# Reshaping a minibinder for a streptococcal CheW-like domain

The surface this binder covers is built largely from strands: an exposed edge near the target's N-terminus and, beside it, a patch of leucine, isoleucine and valine side chains. The target is a CheW-like domain-containing protein from Streptococcus, possibly just one domain of it, and the binder has 77 residues. All structures and binding outcomes here are computed, not measured.

Target sequence: MALNIVVDIPATIGSIFKFKEFRNKKKFNSDEIVGTSIVVFDSLGNEHIVVIDKLAEKLSVLNTLKVFDDVEFQDLQGKVYGTSREDSTSVQLRLALTADNIRKVD

Starting binder: NEVDFSSSNPLLKKALIALMKMKDGFESGKPEEIVKELAKENVTVTIRPEEKGYRLDIFAIENGKEVPLAARLEAEN

The two are predicted to dock like this:
Amino acid sequence: MALNIVVDIPATIGSIFKFKEFRNKKKFNSDEIVGTSIVVFDSLGNEHIVVIDKLAEKLSVLNTLKVFDDVEFQDLQGKVYGTSREDSTSVQLRLALTADNIRKVD
Amino acid sequence: NEVDFSSSNPLLKKALIALMKMKDGFESGKPEEIVKELAKENVTVTIRPEEKGYRLDIFAIENGKEVPLAARLEAEN
């Protein structure tokens, strides 16, 4: 029987994060910008990258964020991926995080 | 992005590996054997039956620190 994995993100890494920075997300092997990568810390201090498929100029809250501001994401989801590095002999697992939006927590 | 597998916490990597082993264990009909093996590697797994599958609470433990990974295993389609 084949089974799907559904990660419970709040129970795994929490729901409120500390903002670090944002970066433009480029399309693979391209200079075309297709979204925004948000770098945050969880409550244990571990770093995570949350991808939002909107350009940074569409995420106006980013202009007001300071490092370590509390943020939360709309529809934060996580998927487990097995990836091979270009010169790797092993599959490496990662938790790929996506969201629809970001807001500052007051 | 393709080189983005950079867990700053090796315990999360350990928990993700455990999750995939548990998935394989359920698909082969021997999940409790995998739980016992993981316990030897300082990974605690709790299984709770649910209506559509199983809830897994995984804790990778090292030197008194734990990293949680909570997930559900559900039947495909």
């Amino acid at each position: 029987m084949a089974l799907n994995i559904v990660v419970d993100i709040p129970a795994t890494i929490g729901s409120i994060f500390k903002f670090k920075e944002f970066r433009n997300k480029k399309k693979f092997n391209s200079d075309e910008i297709v979204g925004t990568s948000i770098v945050v810390f969880d409550s244990l201090g571990n770093e995570h990258i949350v991808v939002i498929d909107k350009l940074a100029e569409k995420l106006s809250v980013l202009n007001t964020l300071k490092v370590f501001d509390d943020v939360e994401f709309q529809d934060l989801q996580g998927k487990v991926y097995g990836t091979s590095r270009e010169d790797s002999t092993s599959v490496q697992l990662r938790l790929a995080l996506t969201a629809d939006n970001i807001r500052k927590v007051d | 992005n393709e080189v983005d597998f950079s867990s700053s916490n090796p315990l999360l990597k350990k928990a993700l590996i455990a999750l995939m082993k548990m998935k394989d264990g359920f698909e082969s009909g021997k999940p409790e054997e995998i739980v016992k093996e993981l316990a030897k590697e300082n990974v605690t797994v709790t299984i709770r039956p649910e209506e559509k599958g199983y809830r897994l609470d995984i804790f990778a433990i090292e030197n008194g620190k734990e990293v949680p990974l909570a997930a559900r295993l559900e039947a495909e389609n």

The binder's third strand pairs with the target's edge from Ala2 to Asp8, while its first helix lies against the target's Leu3, Ile5, Val80 and Leu93. Substitutions are always in the binder. Each variant is compared with the reference, the best design so far, which is initially the starting binder.

## 1. Leu19Asn+Glu27Phe

Q: What happens when the helix trades polarity at two sites?

A: Leu19Asn+Glu27Phe is predicted to weaken binding sharply, and no reliable pose emerges. In the reference, Leu19 rests on the target's Ile5 and Glu27 hydrogen-bonds to the backbone of its Leu3. Asparagine is a poor partner for isoleucine and phenylalanine cannot make that bond, so either could be responsible.

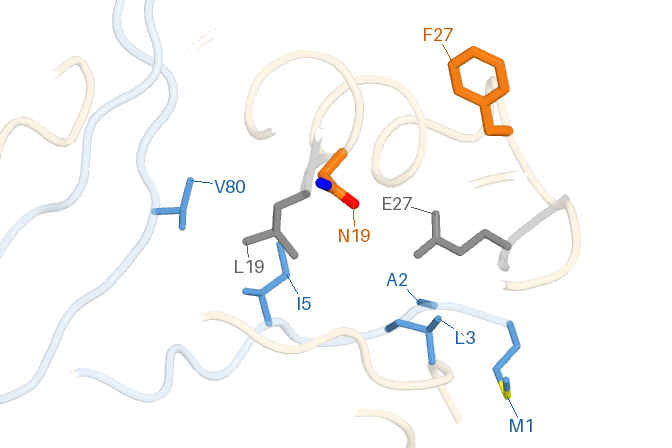
Leu19Asn+Glu27Phe, overlaid on the reference pose near target Leu3 and Ile5, with old side chains gray, new ones orange and target residues blue. Only one of the repeated predictions is pictured each time, with dashes for its possible hydrogen bonds; some don't hold up in repeat predictions, and the text doesn't count them.

## 2. Phe26Tyr+Ala70Gln+Arg72Lys+Ala75Val

Q: How do one helix change and three strand changes combine?

A: Phe26Tyr+Ala70Gln+Arg72Lys+Ala75Val is a much poorer predicted binder. Tyr26 still meets the target's Leu3, Gln70 and Lys72 keep their backbone pairing, and Val75 reaches the target's Met1. Position 72 stops packing on the target's Val6, but the binder's Glu74 takes over. These contacts do not explain the drop.

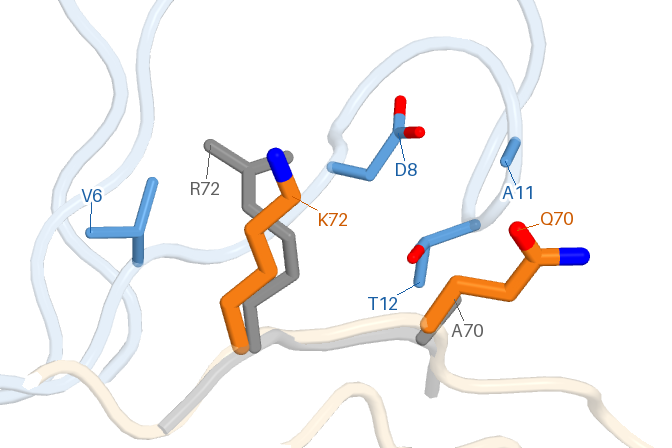
Ala70Gln and Arg72Lys beside target Val6, Asp8, Ala11 and Thr12.

## 3. Leu16Ile+Leu19Ile+Arg72Met+Ala75Ile

Q: Can isoleucine and methionine serve at these positions?

A: With Leu16Ile+Leu19Ile+Arg72Met+Ala75Ile, predicted affinity is far lower, and the binder's placement becomes uncertain. Leu16 normally nestles against the target's Val80, Leu93 and Arg94, and Leu19 against its Ile5. Isoleucine branches closer to the backbone and may fit differently, though the strand changes could also matter.

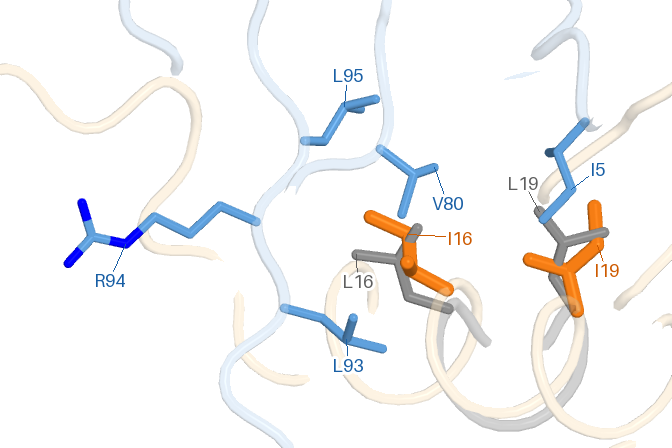
Leu16Ile and Leu19Ile near target Ile5, Val80, Leu93 and Arg94.

## 4. Lys23Phe+Leu69Tyr

Q: What do aromatic rings do on the helix and strand?

A: Lys23Phe+Leu69Tyr is predicted to diminish binding greatly, leaving no dependable model of the complex. Lys23 had leaned on the target's Ile5, and Leu69 on its Thr12. Rigid rings may be harder to accommodate than those aliphatic chains.

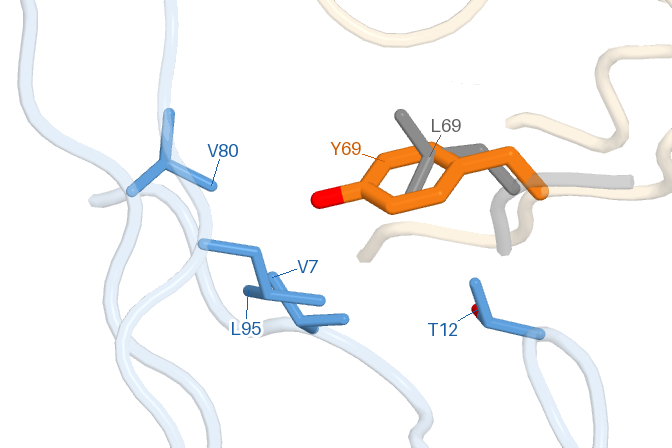
Leu69Tyr near target Val7, Thr12, Val80 and Leu95.

## 5. Ser8Asn+Arg72Phe

Q: How does a ring at position 72 fare alongside a loop change?

A: Ser8Asn+Arg72Phe leaves predicted affinity about the same. Phe72 no longer packs on the target's Val6 but keeps the backbone bond to it, suggesting that arginine is dispensable here. Asn8 grazes the target's Arg94, and the binder's Ser6 gains a backbone bond to the target's Leu95. The reference stays.

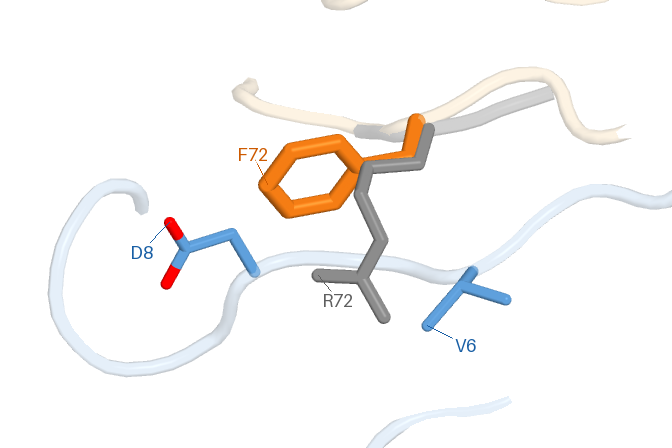
Arg72Phe beside target Val6 and Asp8.

## 6. Pro68Val+Ala71Pro+Leu73Asn+Glu76Pro

Q: What follows from rearranging prolines along the pairing strand?

A: Predicted affinity is much lower for Pro68Val+Ala71Pro+Leu73Asn+Glu76Pro, which has no convincing pose. Proline lacks a backbone NH, so it could disrupt the binder's sheet at 71 or the pairing of 76 with the target's Ala2. Asn73 also replaces a leucine that sat on the target's Leu3 and Ile5.

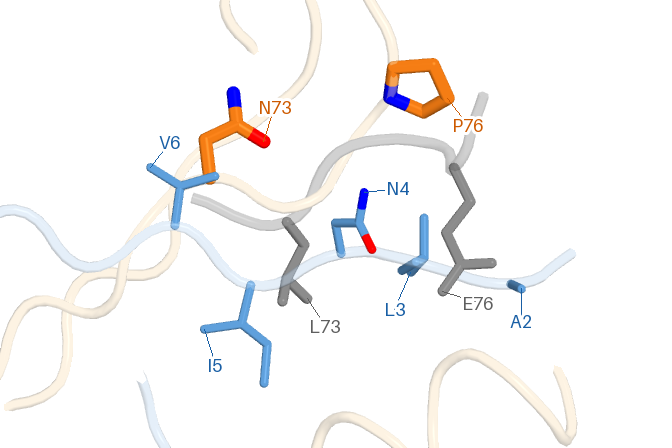
Leu73Asn and Glu76Pro, overlaid on the reference pose along target Ala2 to Val6.

## 7. Ala75Gln+Glu76Leu

Q: Do side chains matter near the binder's C-terminus?

A: Ala75Gln+Glu76Leu makes little difference to predicted binding and is not kept. Gln75 adds packing on the target's Met1 and Leu3, while Leu76 preserves glutamate's contacts with its Ala2 and Asn4. The bond to Ala2 uses the backbone, which may explain the tolerance.

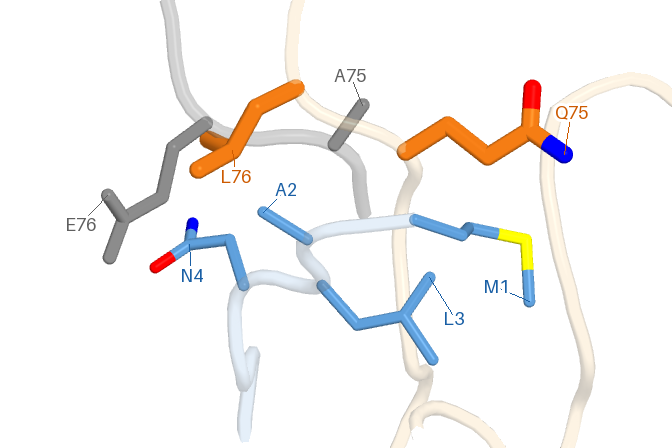
Ala75Gln and Glu76Leu beside target Met1 to Asn4.

## 8. Leu16Trp+Ile17Gln+Ala71Leu+Glu74Val

Q: How does the interface respond to a new mix of size and polarity?

A: Leu16Trp+Ile17Gln+Ala71Leu+Glu74Val is predicted to weaken binding severely, and the modelled complex is unreliable. Leu16 and Ile17 both lay on the target's Leu93, where tryptophan may be too bulky and glutamine too polar. Leu71 and Val74 also alter the pairing strand, so blame cannot be assigned.

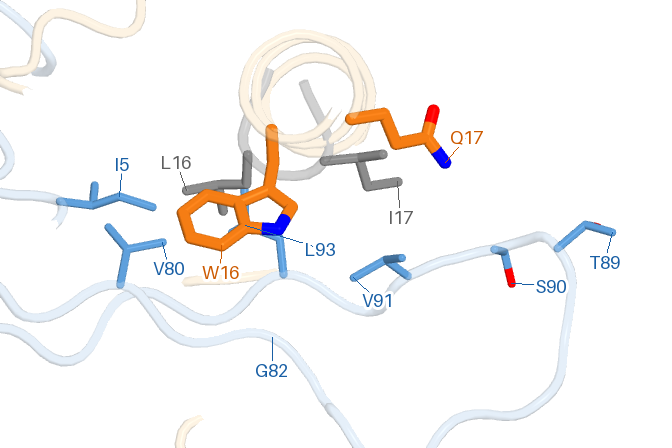
Leu16Trp and Ile17Gln near target Val80, Val91 and Leu93.

## 9. Phe5Leu+Ile17Val+Leu19Tyr+Leu73Trp

Q: What if hydrophobic bulk is redistributed?

A: Phe5Leu+Ile17Val+Leu19Tyr+Leu73Trp gives a far poorer predicted binder with no settled pose. Leu19 and Leu73 shared the target's Ile5, and large rings at both sites could crowd it. Leu5 and Val17 meanwhile shrink side chains that met the target's Arg94 and Leu93, respectively.

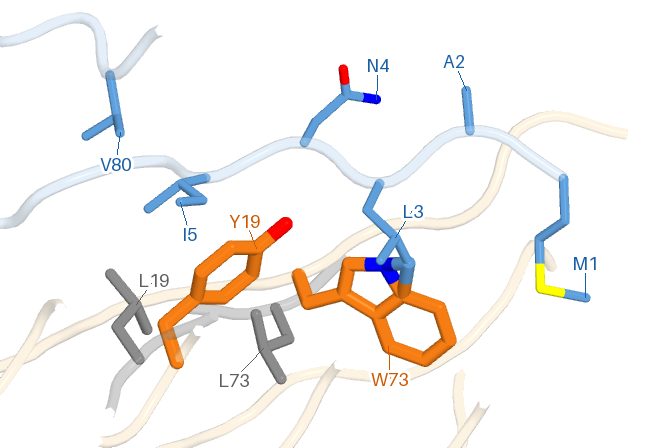
Leu19Tyr and Leu73Trp around target Leu3, Ile5 and Val80.

## 10. Glu2Asp+Ser8Asp+Ile17Val+Ala71Glu

Q: What is the effect of extra negative charge?

A: Glu2Asp+Ser8Asp+Ile17Val+Ala71Glu is predicted to diminish binding heavily, and no trustworthy pose results. Ala71 lay close to the target's Val6, Val7 and Asp8, so glutamate might face both burial and repulsion. The shortened residues at 2 and 17, formerly on the target's Phe28 and Leu93, could contribute.

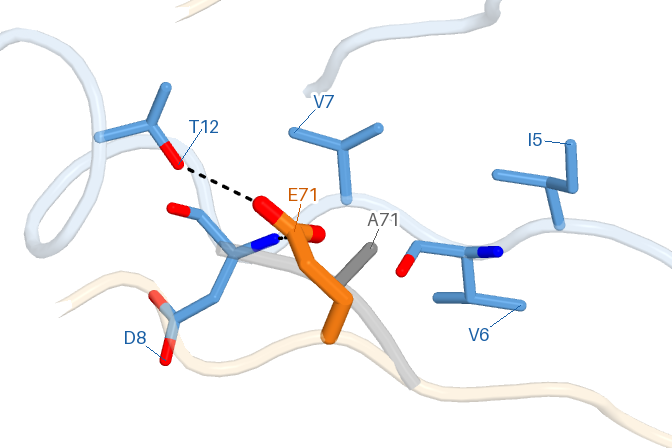
Ala71Glu near target Val6, Val7 and Asp8.

## 11. Pro68Ser+Ala71Arg

Q: And a positive charge at position 71?

A: Pro68Ser+Ala71Arg also has far lower predicted affinity, without a clear binding position. Both original residues only brushed the target. Proline, leucine, glutamate and arginine at 71 have all accompanied large losses, hinting that alanine suits a tight space, although none was tested alone.

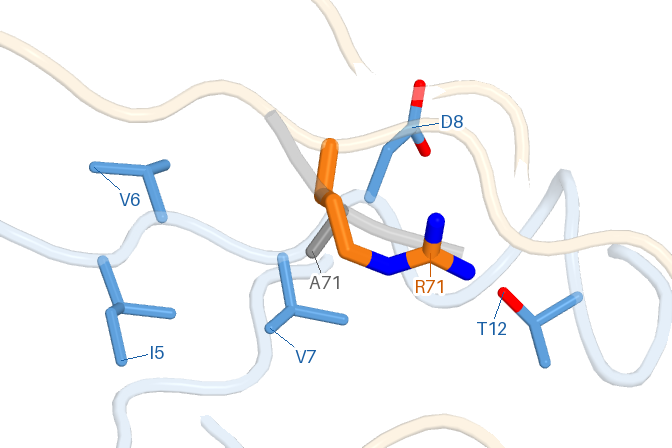
Ala71Arg near target Val6, Val7 and Asp8.

## 12. Ser8Tyr+Glu27Met+Arg55Lys+Arg72Ile

Q: What happens when several polar side chains change together?

A: Ser8Tyr+Glu27Met+Arg55Lys+Arg72Ile is predicted to weaken binding substantially. Tyr8 gains packing on the target's Asn46 and Leu95. However, Met27 cannot hydrogen-bond to the target's Leu3, Lys55 loses arginine's salt bridge to its Asp8, and the binder's Leu73 slips off Leu3. The lost polar links plausibly outweigh the new packing.

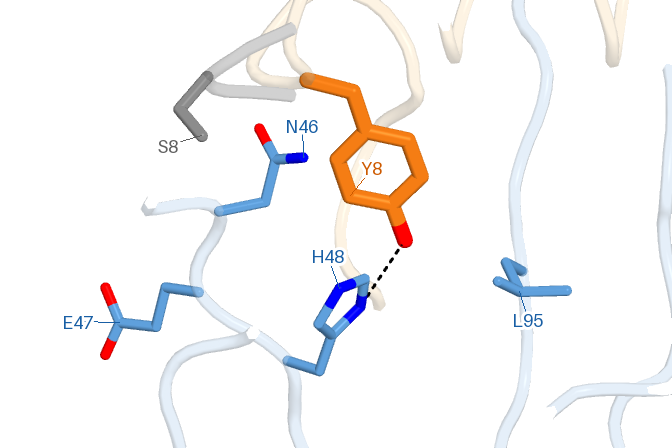
Ser8Tyr near target Asn46 and Leu95, with the reference overlaid on the variant's pose.

## 13. Ser8Asn+Ala70Pro

Q: Can proline take the place of alanine at 70?

A: Ser8Asn+Ala70Pro is a much poorer predicted binder, with its pose unresolved. Ala70 used its backbone to bond with the target's Asp8 and Thr12. Since Ser8Asn was tolerated in variant 5, proline's missing NH and rigid ring are the likelier cause.

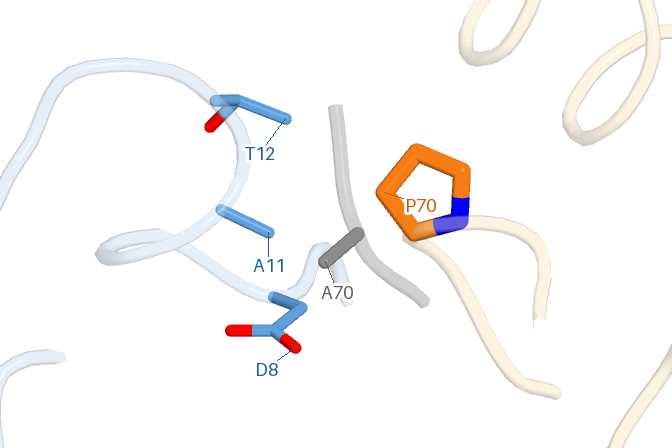
Ala70Pro beside target Asp8, Ala11 and Thr12.

## 14. Glu66Asp+Leu73Val

Q: What does shortening two strand side chains do?

A: Glu66Asp+Leu73Val lowers predicted affinity. Asp66 gives up a glancing contact with the target's Leu44. Val73 still meets the target's Leu3 and Ile5, but the binder's Glu27 loses its hydrogen bond and Ala70 its packing on the target's Ala11. The smaller valine may subtly reseat the binder.

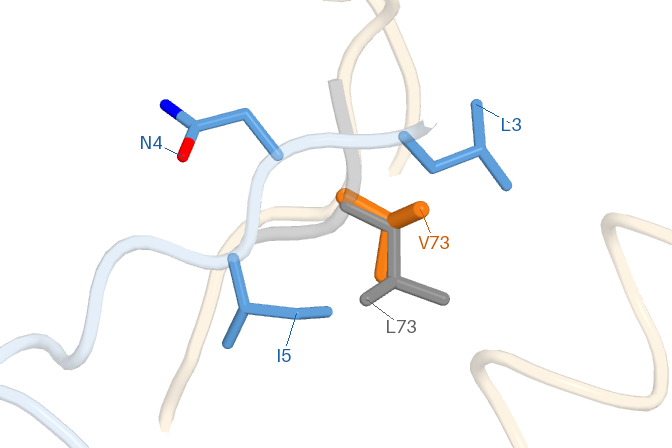
Leu73Val against target Leu3, Asn4 and Ile5.

## 15. Val3Tyr+Phe5Asn

Q: What if the aromatic ring in the N-terminal loop moves?

A: Val3Tyr+Phe5Asn is predicted to strengthen binding and becomes the reference. Phe5's packing on the target's Arg94 disappears, Asn5 lightly touches the target's Ile49, Leu95 and Leu97, and Tyr3 skims its Ile49. The loop may sit more comfortably, but such faint contacts do not explain the gain.

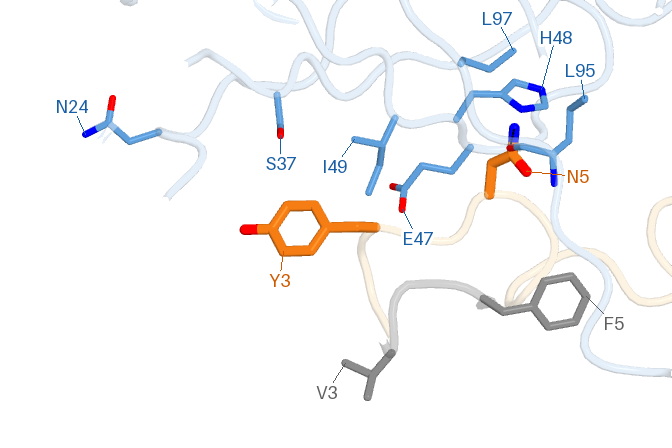
Val3Tyr and Phe5Asn near target Ile49, Leu95 and Leu97, with the earlier binder overlaid on the variant's pose.

## 16. Lys13Arg+Lys23Arg+Ala70His+Glu76Asp

Q: How do charge-preserving swaps fare alongside a histidine?

A: Predicted affinity barely moves with Lys13Arg+Lys23Arg+Ala70His+Glu76Asp, so the reference stands. Arg13 hydrogen-bonds to the backbone of the target's Ser90, Asp76 bonds to its Asn4, and His70 keeps alanine's backbone bonds. Arg23 adds packing on the target's Leu3 but approaches its Arg85, where repulsion may offset the gains.

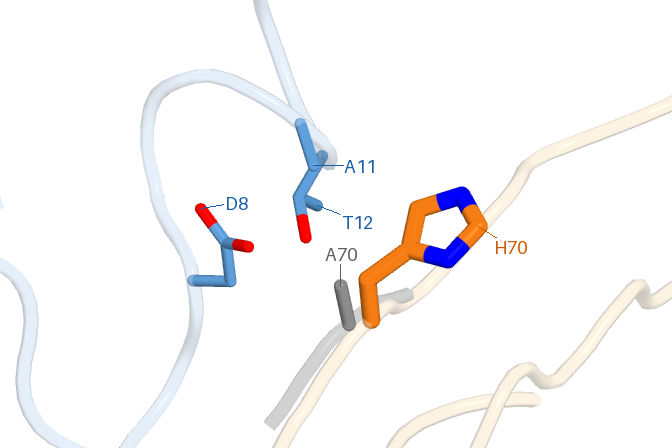
Ala70His beside target Asp8, Ala11 and Thr12.

## 17. Glu2Pro+Lys13Gln+Glu66Lys+Pro68Arg

Q: What comes of changing residues around the rim of the interface?

A: Glu2Pro+Lys13Gln+Glu66Lys+Pro68Arg is predicted to boost binding, and all four substitutions enter the reference. Gln13 packs on the target's Gln92. Lys66 settles on the target's Leu44 and bonds through its own backbone to the target's Asn46, while Arg68 hydrogen-bonds to the backbone of the target's Ala11. Pro2 makes no lasting contact, and the binder's Met20 leaves the target's Leu93. Firmer rim contacts probably help, though no substitution is isolated.

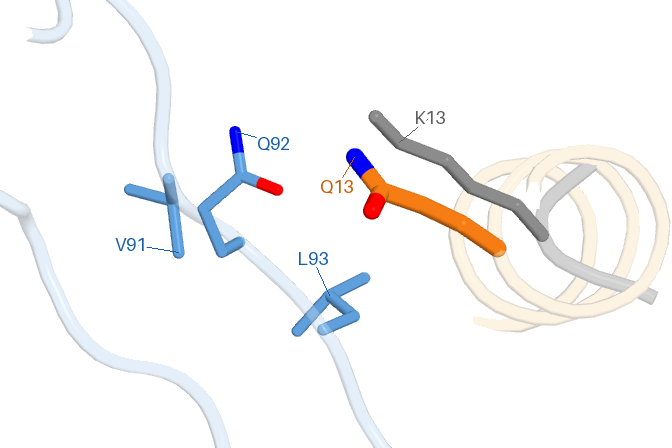
Lys13Gln near target Val91, Gln92 and Leu93.

## 18. Ser8Asn+Ile17Val

Q: What does a larger loop residue do with a smaller helix residue?

A: Ser8Asn+Ile17Val is about as good a predicted binder as the reference and is set aside. Asn8 packs on the target's Arg94. Val17 largely withdraws from the target's Leu93, but the binder's Gln13 moves in, perhaps compensating.

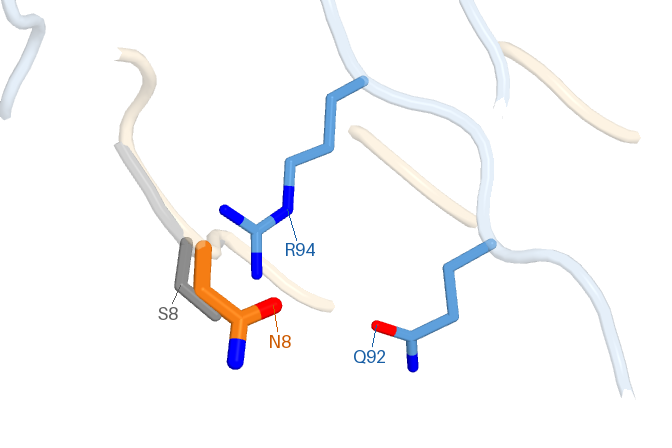
Ser8Asn near target Gln92 and Arg94.

## 19. Tyr3Lys+Ser6Pro+Ser7Glu+Leu12Phe

Q: How does the complex respond to reworking the loop and nearby helix?

A: Tyr3Lys+Ser6Pro+Ser7Glu+Leu12Phe is predicted to diminish binding. In the current reference, Tyr3 packs on the target's Thr83 and bonds through its backbone to the target's Tyr81 and Arg94, while Ser7 bonds to the backbone of the target's Glu47. Lys3 and Glu7 lose all of this. New packing by Pro6 on the target's Ile49, and Phe12 on its Thr12 and Leu95, apparently cannot compensate.

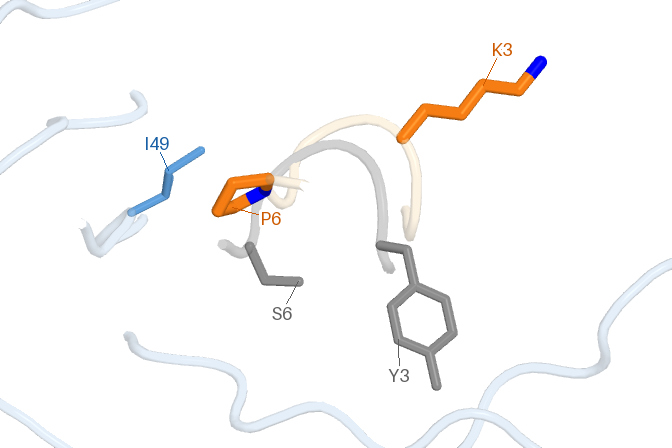
Tyr3Lys and Ser6Pro, with target Ile49 drawn and the reference overlaid on the variant's pose.

## The best design

Variant 17 is the best overall, carrying Glu2Pro+Val3Tyr+Phe5Asn+Lys13Gln+Glu66Lys+Pro68Arg. Its predicted affinity is far higher than the starting binder's, and its interface is confidently modelled.

Final binder: NPYDNSSSNPLLQKALIALMKMKDGFESGKPEEIVKELAKENVTVTIRPEEKGYRLDIFAIENGKKVRLAARLEAEN

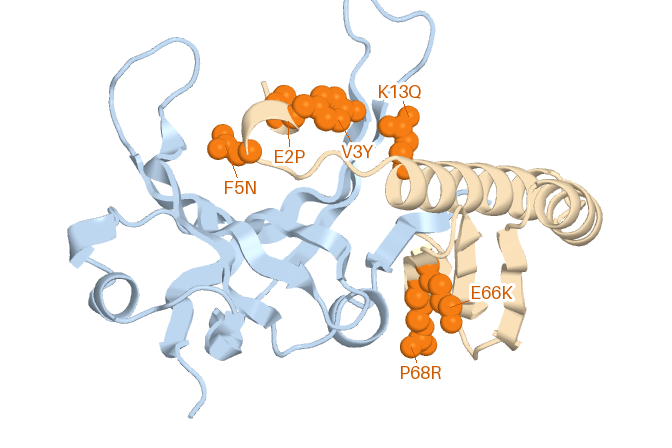
The whole final complex, with the target pale blue, the binder pale orange and side chains that differ from the start as orange spheres.

## What this target wants

The predictions favor intact backbone pairing between binder positions 70, 72, 74 and 76 and the target's edge strand. Some side-chain variation is tolerated at 70, 72 and 76, but proline is best avoided in this stretch, and position 71 appears to need a small residue.

They also favor keeping the binder's Leu16, Leu19 and Leu73 against the target's hydrophobic patch, without added bulk, branching or polarity. The binder's Glu27 and Arg55 seem worth retaining for their bonds to the target's Leu3 backbone and Asp8. These inferences come from grouped substitutions.

The predicted gains lie at the edges. There the models favor a binder loop with aromatic Tyr3 and small polar Asn5 and Ser7, the last two bonding to the target's Ser37 and Glu47. They likewise favor long polar side chains at binder positions 13, 66 and 68. Trading established hydrogen bonds for extra hydrophobic packing is predicted to be a poor bargain.